The target is a pyridoxamine 5'-phosphate oxidase N-terminal domain-containing protein from Actinomycetota.

Target sequence: MTDSENLDGCTLTENELEELFKKQVEGTFMWVNKDGQPFGVITYYLWSDGSFWFTCAEKRARVSAIRRNGYASFCITSKGTDLGTGKTASFRGPCKIHHDQSVLDWVLPEIARACRPESEEGAQEVFEHINTPNRIVLELTPEYRFDFDSAKMWERSGKRVPPGRYSGNSGGKSI

Starting minibinder sequence: SKTESKLMDLDILYKMDGQEVLMKQQGGIKDHDSESSEEDTQAGLAKMEKIQQEAEQLAKEEAQ

Predicted starting complex, target first:
Amino acid sequence: MTDSENLDGCTLTENELEELFKKQVEGTFMWVNKDGQPFGVITYYLWSDGSFWFTCAEKRARVSAIRRNGYASFCITSKGTDLGTGKTASFRGPCKIHHDQSVLDWVLPEIARACRPESEEGAQEVFEHINTPNRIVLELTPEYRFDFDSAKMWERSGKRVPPGRYSGNSGGKSI
Amino acid sequence: SKTESKLMDLDILYKMDGQEVLMKQQGGIKDHDSESSEEDTQAGLAKMEKIQQEAEQLAKEEAQ
């Protein structure tokens, strides 16, 4: 073995990706401004119908950037979930801006529930905070994916994993 | 707790789209693509300040 970081078989299965998307509640949404410079923010999302869905006020920079160049990126990690640390997935693809009420009517309540899965009352509070006149929805449809599970890398390399790094315990303290 | 619920509301609003509002208030990084007006910025700041004040009040009540 010429490389102790054996990467063969260190990707996520489709089931592991679905579990990651459902367990995590936030990730990094990224765009390119008018000067060609990248920027990103941590935001909440909904995974549905093969796309990532986001909401924000219409006048945010991310919306102007997507209006100019309808392409964005999104990145998710398992850190902070009971899946442990080490799972990551990065996406890029076409991104649409939705203004119509029919899209808002289903996305806003579902994003709110995704933000507060433990409390219907909490989800209703989130919905009331975001359901404002200037609200839009972004739909990112992944075209390319890079995914990686560093726990699998350690297992395949034969090296001892640092205590707690890929158990649920390591995720609980990092947030 | 009621305090924790209000703090979750603040975190969620910040991460949905409030970050640009706070960045403009702080004056550190200017976002030349943003179309937010001064009025939009102040409304966003006021909303977050109100939730923070409610959380502080609840925390005092829960400590009694």

All structures and outcomes below are computed predictions, and none has been measured in an experiment.

The first variant puts histidine in place of Lys47, in the binder's second helix, and is expected to be a weaker binder than the starting design. Lys47 lies against the target's His129 and hydrogen-bonds to its backbone. Histidine may be too short to do the same, but the variant's pose is too uncertain to tell. The starting design remains the baseline.

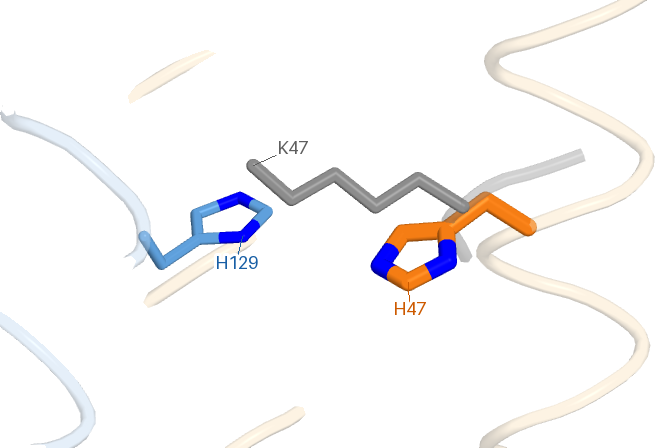
Histidine in place of Lys47 near target His129, with the old side chain gray, the new one orange and target residues blue. In every panel, a dashed line is a polar contact in that particular model; only those that persist from model to model count as bonds in the text.

Aspartate in place of His32, in the binder's loop, is predicted to stabilize the complex. The histidine rests on target Lys34, whereas the aspartate only grazes it, though a negative charge may suit that lysine. Elsewhere, binder Gln19 and Glu35 gain hydrogen bonds to target Arg62 and Ser64, respectively. Asp32 joins the baseline.

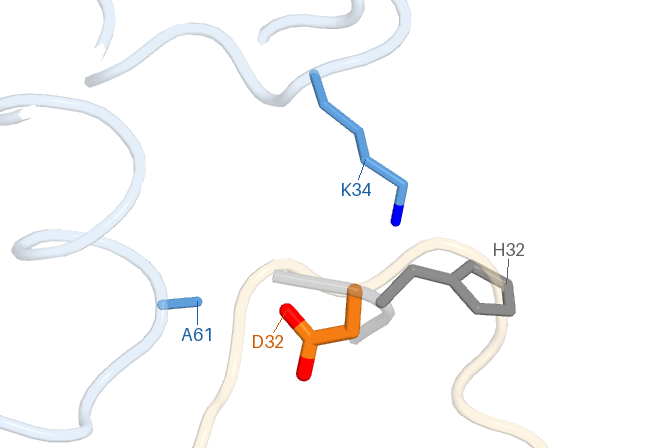
Aspartate in place of His32, with target Lys34 and Ala61.

With leucine in place of Glu20, in the first helix, the design is expected to be a much weaker binder. The glutamate sits against target Arg60 and hydrogen-bonds to the backbone of target Ala61. A leucine side chain cannot make that bond, a plausible cause, although the variant cannot be placed reliably on the target. Glu20 stays.

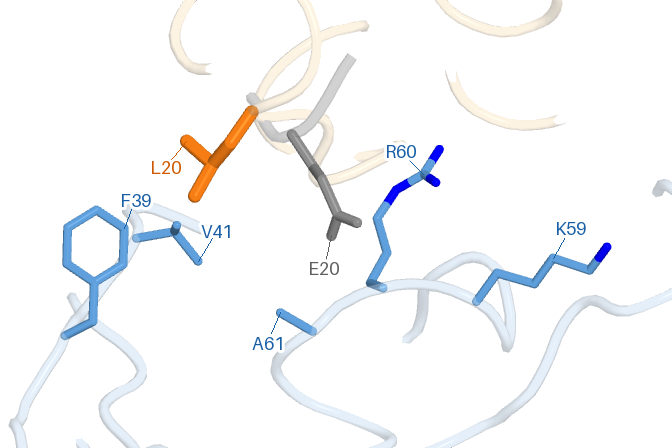
Leucine in place of Glu20, among target Phe39, Val41, Lys59, Arg60 and Ala61.

Leucine in place of Asp9, also in the first helix, is predicted to stabilize the complex greatly. The aspartate hydrogen-bonds to target His129 but holds its negative charge close to target Glu125. Leucine instead nestles against the target's Glu125, Val126 and His129, probably trading repulsion for nonpolar contact. Salt bridges also form from binder Lys6 to target Glu125 and from binder Glu20 to target Arg62. Leu9 is carried forward.

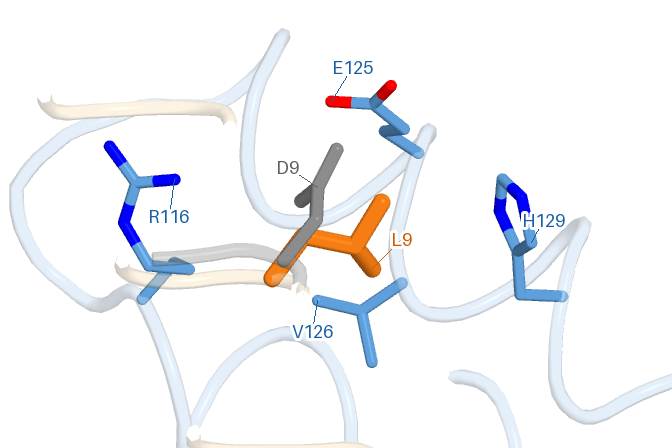
Leucine in place of Asp9, with target Arg116, Glu125, Val126 and His129.

A variant with tyrosine in place of Ser34 in the loop and asparagine in place of Lys47 is expected to be a weaker binder. The tyrosine spreads over target Lys59, Arg60 and Ala61 but gives up serine's hydrogen bond to the Lys59 backbone. Asparagine loses the bond to the backbone of target His129. Either loss could matter, and the second echoes the histidine variant at position 47. Neither replacement is kept.

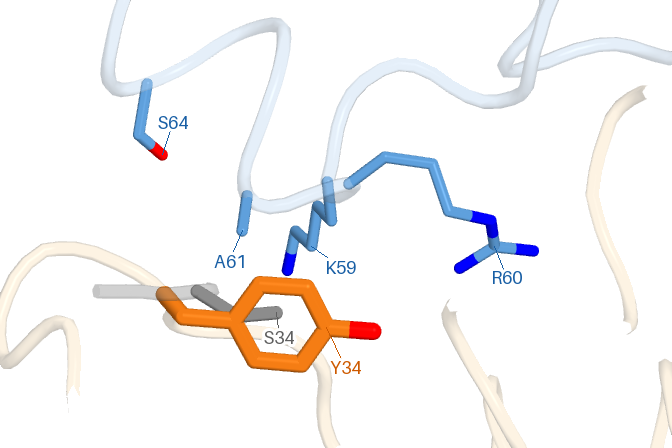
Tyrosine in place of Ser34, beside target Lys59, Arg60, Ala61 and Ser64.

Together, arginine in place of Ser5 and leucine in place of Glu20 are predicted to destabilize the complex severely. Near the start of the first helix, serine's hydrogen bond to target Arg116 disappears, and arginine finds no lasting partner. Leucine still touches target Arg60 but lacks glutamate's hydrogen bond to target Ala61 and salt bridge with target Arg62. Leu20 was very costly alone, so it may explain much of this result. The baseline stands.

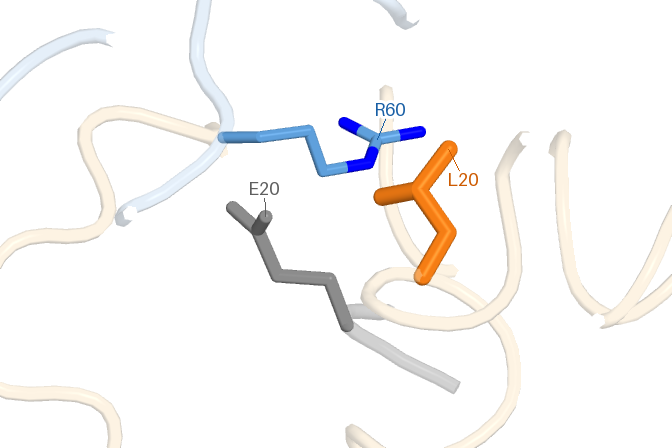
Leucine in place of Glu20 near target Arg60, with the old binder laid onto the new pose.

In the second helix, aspartate in place of Thr41 and leucine in place of Gly44 give a variant expected to be a stronger binder. Neither original residue keeps steady contact with the target. The aspartate forms a salt bridge with target Arg60, which the leucine just brushes. The charge pair may help, as may leucine's greater preference for helices over glycine, but their effects are not separated. Both enter the baseline.

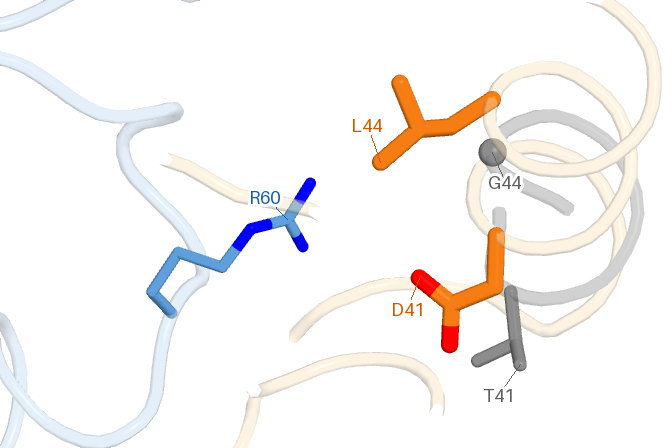
Aspartate in place of Thr41 and leucine in place of Gly44, with target Arg60.

Valine in place of Ile12, combined with asparagine in place of Leu13, is predicted to destabilize the complex. From the first helix, isoleucine reaches target Tyr44, Cys115, Arg116 and Val126, while the smaller valine retains only Tyr44 and Val126. Asparagine keeps little of leucine's contact with target His129. Thinner nonpolar packing is the likely cost, and the pair is dropped.

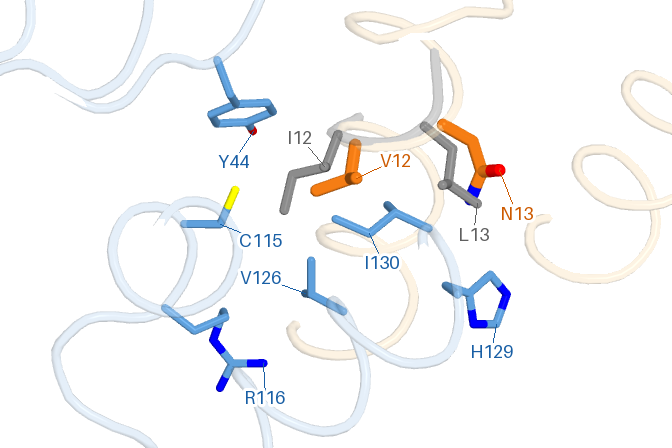
Valine in place of Ile12 and asparagine in place of Leu13, with target Tyr44, Cys115, Arg116, Val126, His129 and Ile130.

The next variant has glutamate in place of Lys15 and tyrosine in place of Met23, both in the first helix, and is expected to be a weaker binder. Lysine's salt bridge with target Glu26 gives way to two neighbouring negative charges, and binder Asp11 loses its hydrogen bond to target Tyr44. Tyrosine meets target Phe39 as methionine does, so the charge reversal seems the likelier cause. The baseline is unchanged.

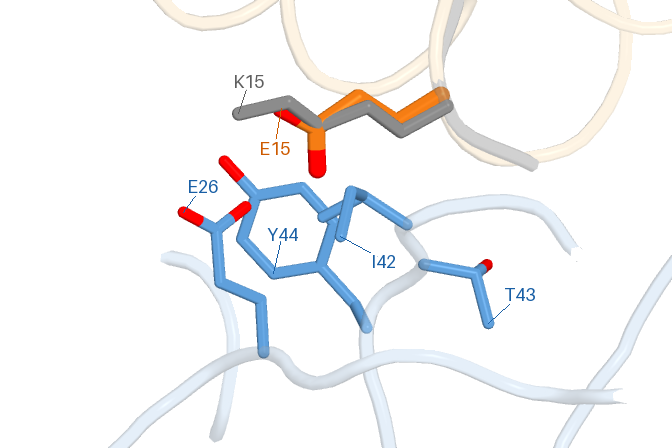
Glutamate in place of Lys15, with target Glu26, Ile42, Thr43 and Tyr44.

Putting leucine in place of Asp17, in the first helix, is predicted to destabilize the complex greatly. The aspartate forms salt bridges with target Arg60 and Arg135 and hydrogen-bonds to the backbone of target Ala57. Leucine touches target Ile130 and bonds to Arg60 through its own backbone, but replaces none of those side-chain bonds. This basic site appears to need the carboxylate, and Asp17 stays.

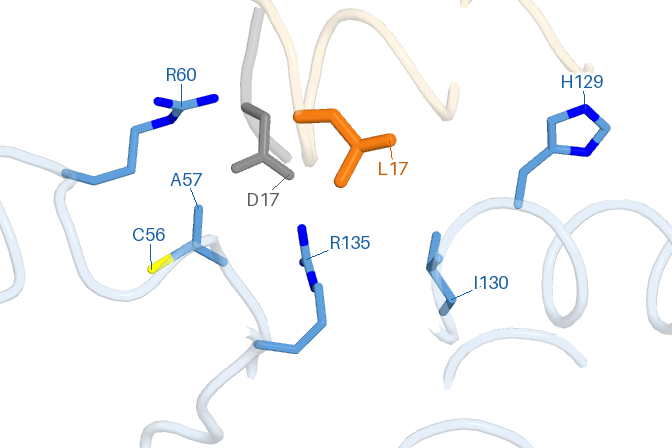
Leucine in place of Asp17, with target Cys56, Ala57, Arg60, His129, Ile130 and Arg135.

With tyrosine in place of Glu20, the variant is expected to be a weaker binder. The ring lies against target Phe39 and Ala61, but the salt bridge with target Arg62 and the hydrogen bonds to the Ala61 and Arg62 backbone are gone. Aromatic packing may partly compensate, which would fit a smaller penalty than leucine's. The replacement is set aside.

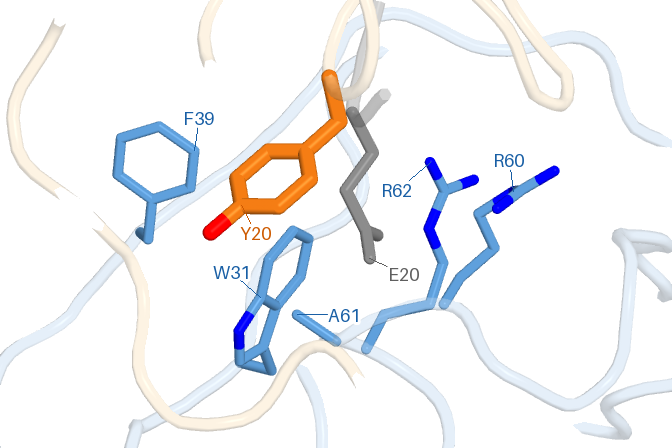
Tyrosine in place of Glu20, among target Trp31, Phe39, Arg60, Ala61 and Arg62.

Tyrosine in place of Ile29, in the loop, is predicted to leave the stability of the complex about the same. Isoleucine contacts target Phe39 and Ala61, while tyrosine only skims Ala61. New contacts from binder Asp33 to target Lys34, Ala61 and Ser64 may offset the loss. The baseline keeps Ile29.

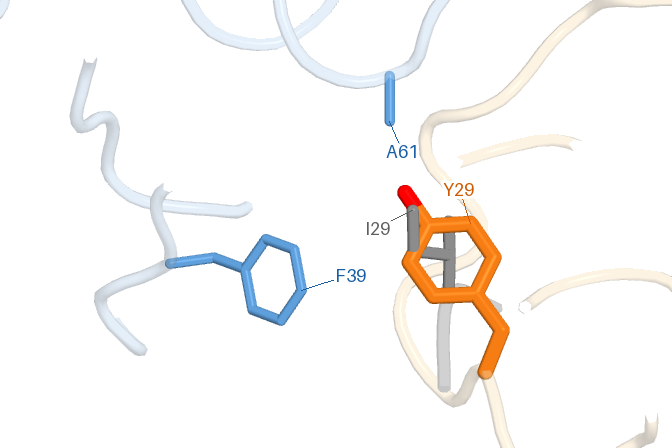
Tyrosine in place of Ile29, with target Phe39 and Ala61.

Further along the loop, tryptophan in place of Ser34 and glutamine in place of Glu35 yield a variant expected to bind about as well as the baseline. Tryptophan still touches target Ala61 but loses the hydrogen bond to target Lys59. Glutamine preserves its own backbone pairing with Lys59 while giving up the salt bridge to target Arg67. The lost bonds may be dispensable, or balanced by new packing from binder Glu20 and Asp33. Neither replacement is adopted.

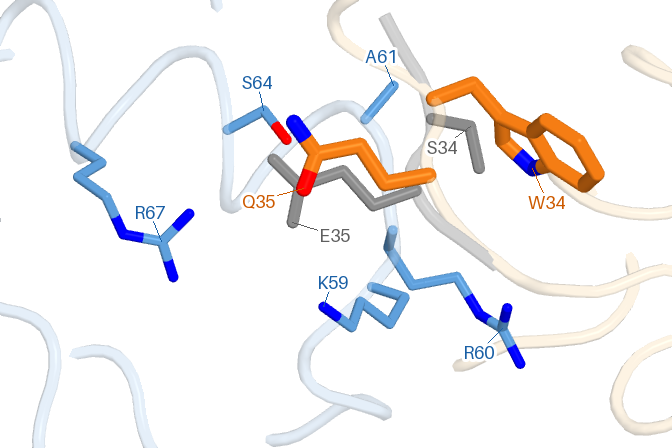
Tryptophan in place of Ser34 and glutamine in place of Glu35, with target Lys59, Arg60, Ala61, Ser64 and Arg67.

Histidine in place of Lys15, along with serine in place of Ile51 in the second helix, is predicted to destabilize the complex sharply. Histidine maintains the contacts with target Ile42, Thr43 and Tyr44 but not the salt bridge to target Glu26. Serine loses isoleucine's faint contact with target His129. The missing charge pair probably matters, though serine might also loosen the binder's own fold. Both are discarded.

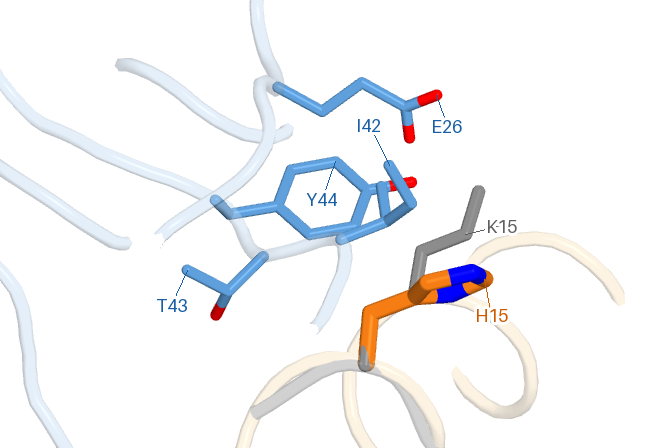
Histidine in place of Lys15, with target Glu26, Ile42, Thr43 and Tyr44.

A variant carrying serine in place of Lys15 and glutamate in place of its neighbour Met16 is expected to be a far weaker binder. Serine hydrogen-bonds to the backbone of target Ile42, but the bridge to target Glu26 is again absent. Glutamate exchanges methionine's packing against target Thr55 for a salt bridge with target Arg135. The new polar bonds apparently do not repay the losses, and the baseline holds.

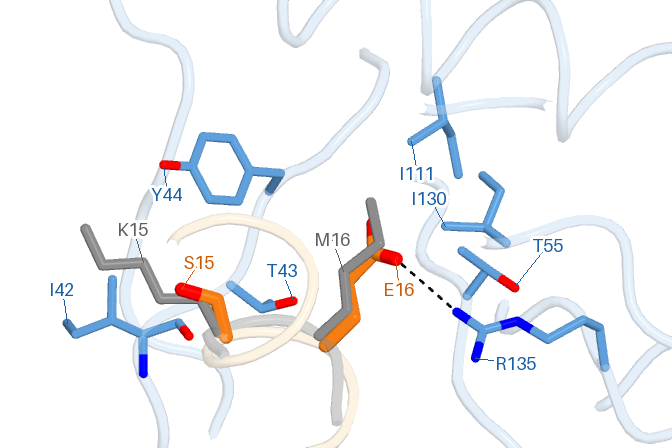
Serine in place of Lys15 and glutamate in place of Met16, with target residues including Ile42, Tyr44, Thr55 and Arg135.

Arginine in place of Glu20 is predicted to destabilize the complex by a wide margin. Where glutamate engages target Arg60, Ala61 and Arg62, arginine makes no persistent contact. Its positive charge is probably repelled by the target's arginines, and its side chain cannot accept hydrogen bonds from their backbone. Glu20 is retained.

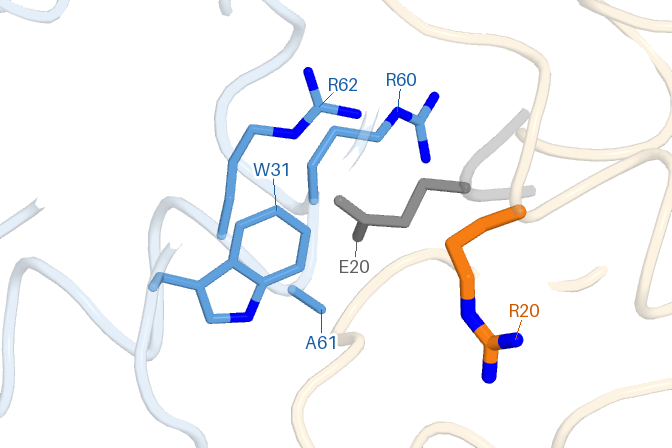
Arginine in place of Glu20, with target Trp31, Arg60, Ala61 and Arg62.

With tryptophan in place of Lys15 and glutamine in place of Ser36 in the loop, the design is expected to be a much weaker binder. Tryptophan covers target Glu26, Ile42 and Tyr44 without forming a salt bridge. Glutamine touches target Lys59 but loses serine's backbone pairing with it. Bulk seems a poor substitute for charge at position 15, although the loop replacement may share the cost. Neither is carried forward.

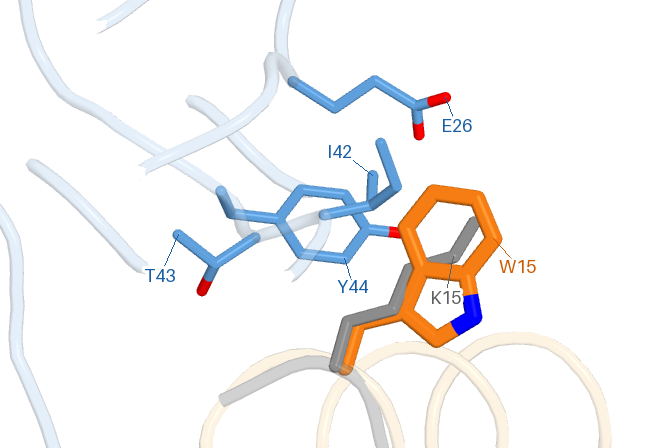
Tryptophan in place of Lys15, with target Glu26, Ile42, Thr43 and Tyr44.

Lysine in place of Asp33 in the loop, paired with glutamate in place of Ile51, is predicted to destabilize the complex heavily. The aspartate's backbone hydrogen-bonds to target Ser64, whereas lysine has no steady hold on the target. Binder Asp32 also shifts its salt bridge from target Lys34 to target Arg68. Glutamate, like isoleucine, hardly reaches target His129. A positive charge may unsettle the loop beside this basic surface, but neither replacement is tested alone. The baseline remains as it is.

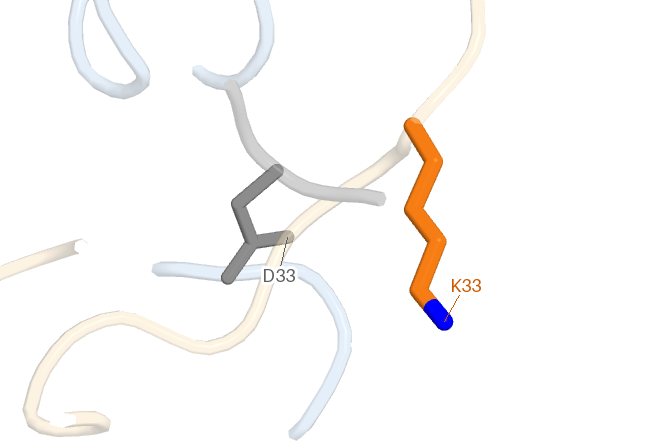
Lysine in place of Asp33, with the old binder laid onto the new pose and no target residue near enough to draw.

The best design of the series has leucine in place of Asp9, aspartate in place of His32, aspartate in place of Thr41 and leucine in place of Gly44. It is expected to be a much stronger binder than the starting design, and its interface is modelled with confidence.

Final sequence: SKTESKLMLLDILYKMDGQEVLMKQQGGIKDDDSESSEEDDQALLAKMEKIQQEAEQLAKEEAQ

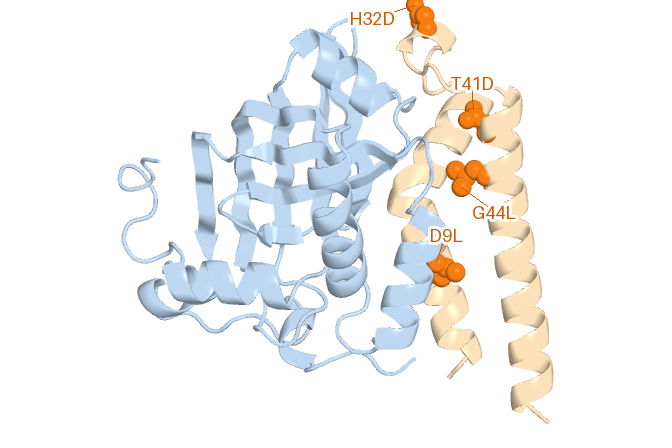
The whole final complex, with the target pale blue, the binder pale orange and side chains that differ from the start as orange spheres.

Against this target, the predictions favor an interface carried by the binder's first helix, with nonpolar and charged side chains each matched to their own patch. Leucine at binder position 9 suits the surface around target Val126 and His129, and the full-sized nonpolar pair of binder Ile12 and Leu13 extends that packing to target Tyr44. Binder Asp17 and Glu20 supply carboxylates for target Arg60, Arg62 and Arg135 and the nearby backbone. Lysine appears preferred at binder position 15, opposite target Glu26, although every replacement there comes with a second change.

Outside that helix, the predictions favor aspartate at binder position 32, the combination of Asp41 and Leu44, and Lys47 reaching to target His129. Binder loop positions 29, 34 and 35 tolerate some change. They disfavor an acid beside target Glu125 or at binder position 15, hydrophobic or aromatic substitutes for the key carboxylates, and positive charge at binder position 20 and probably 33.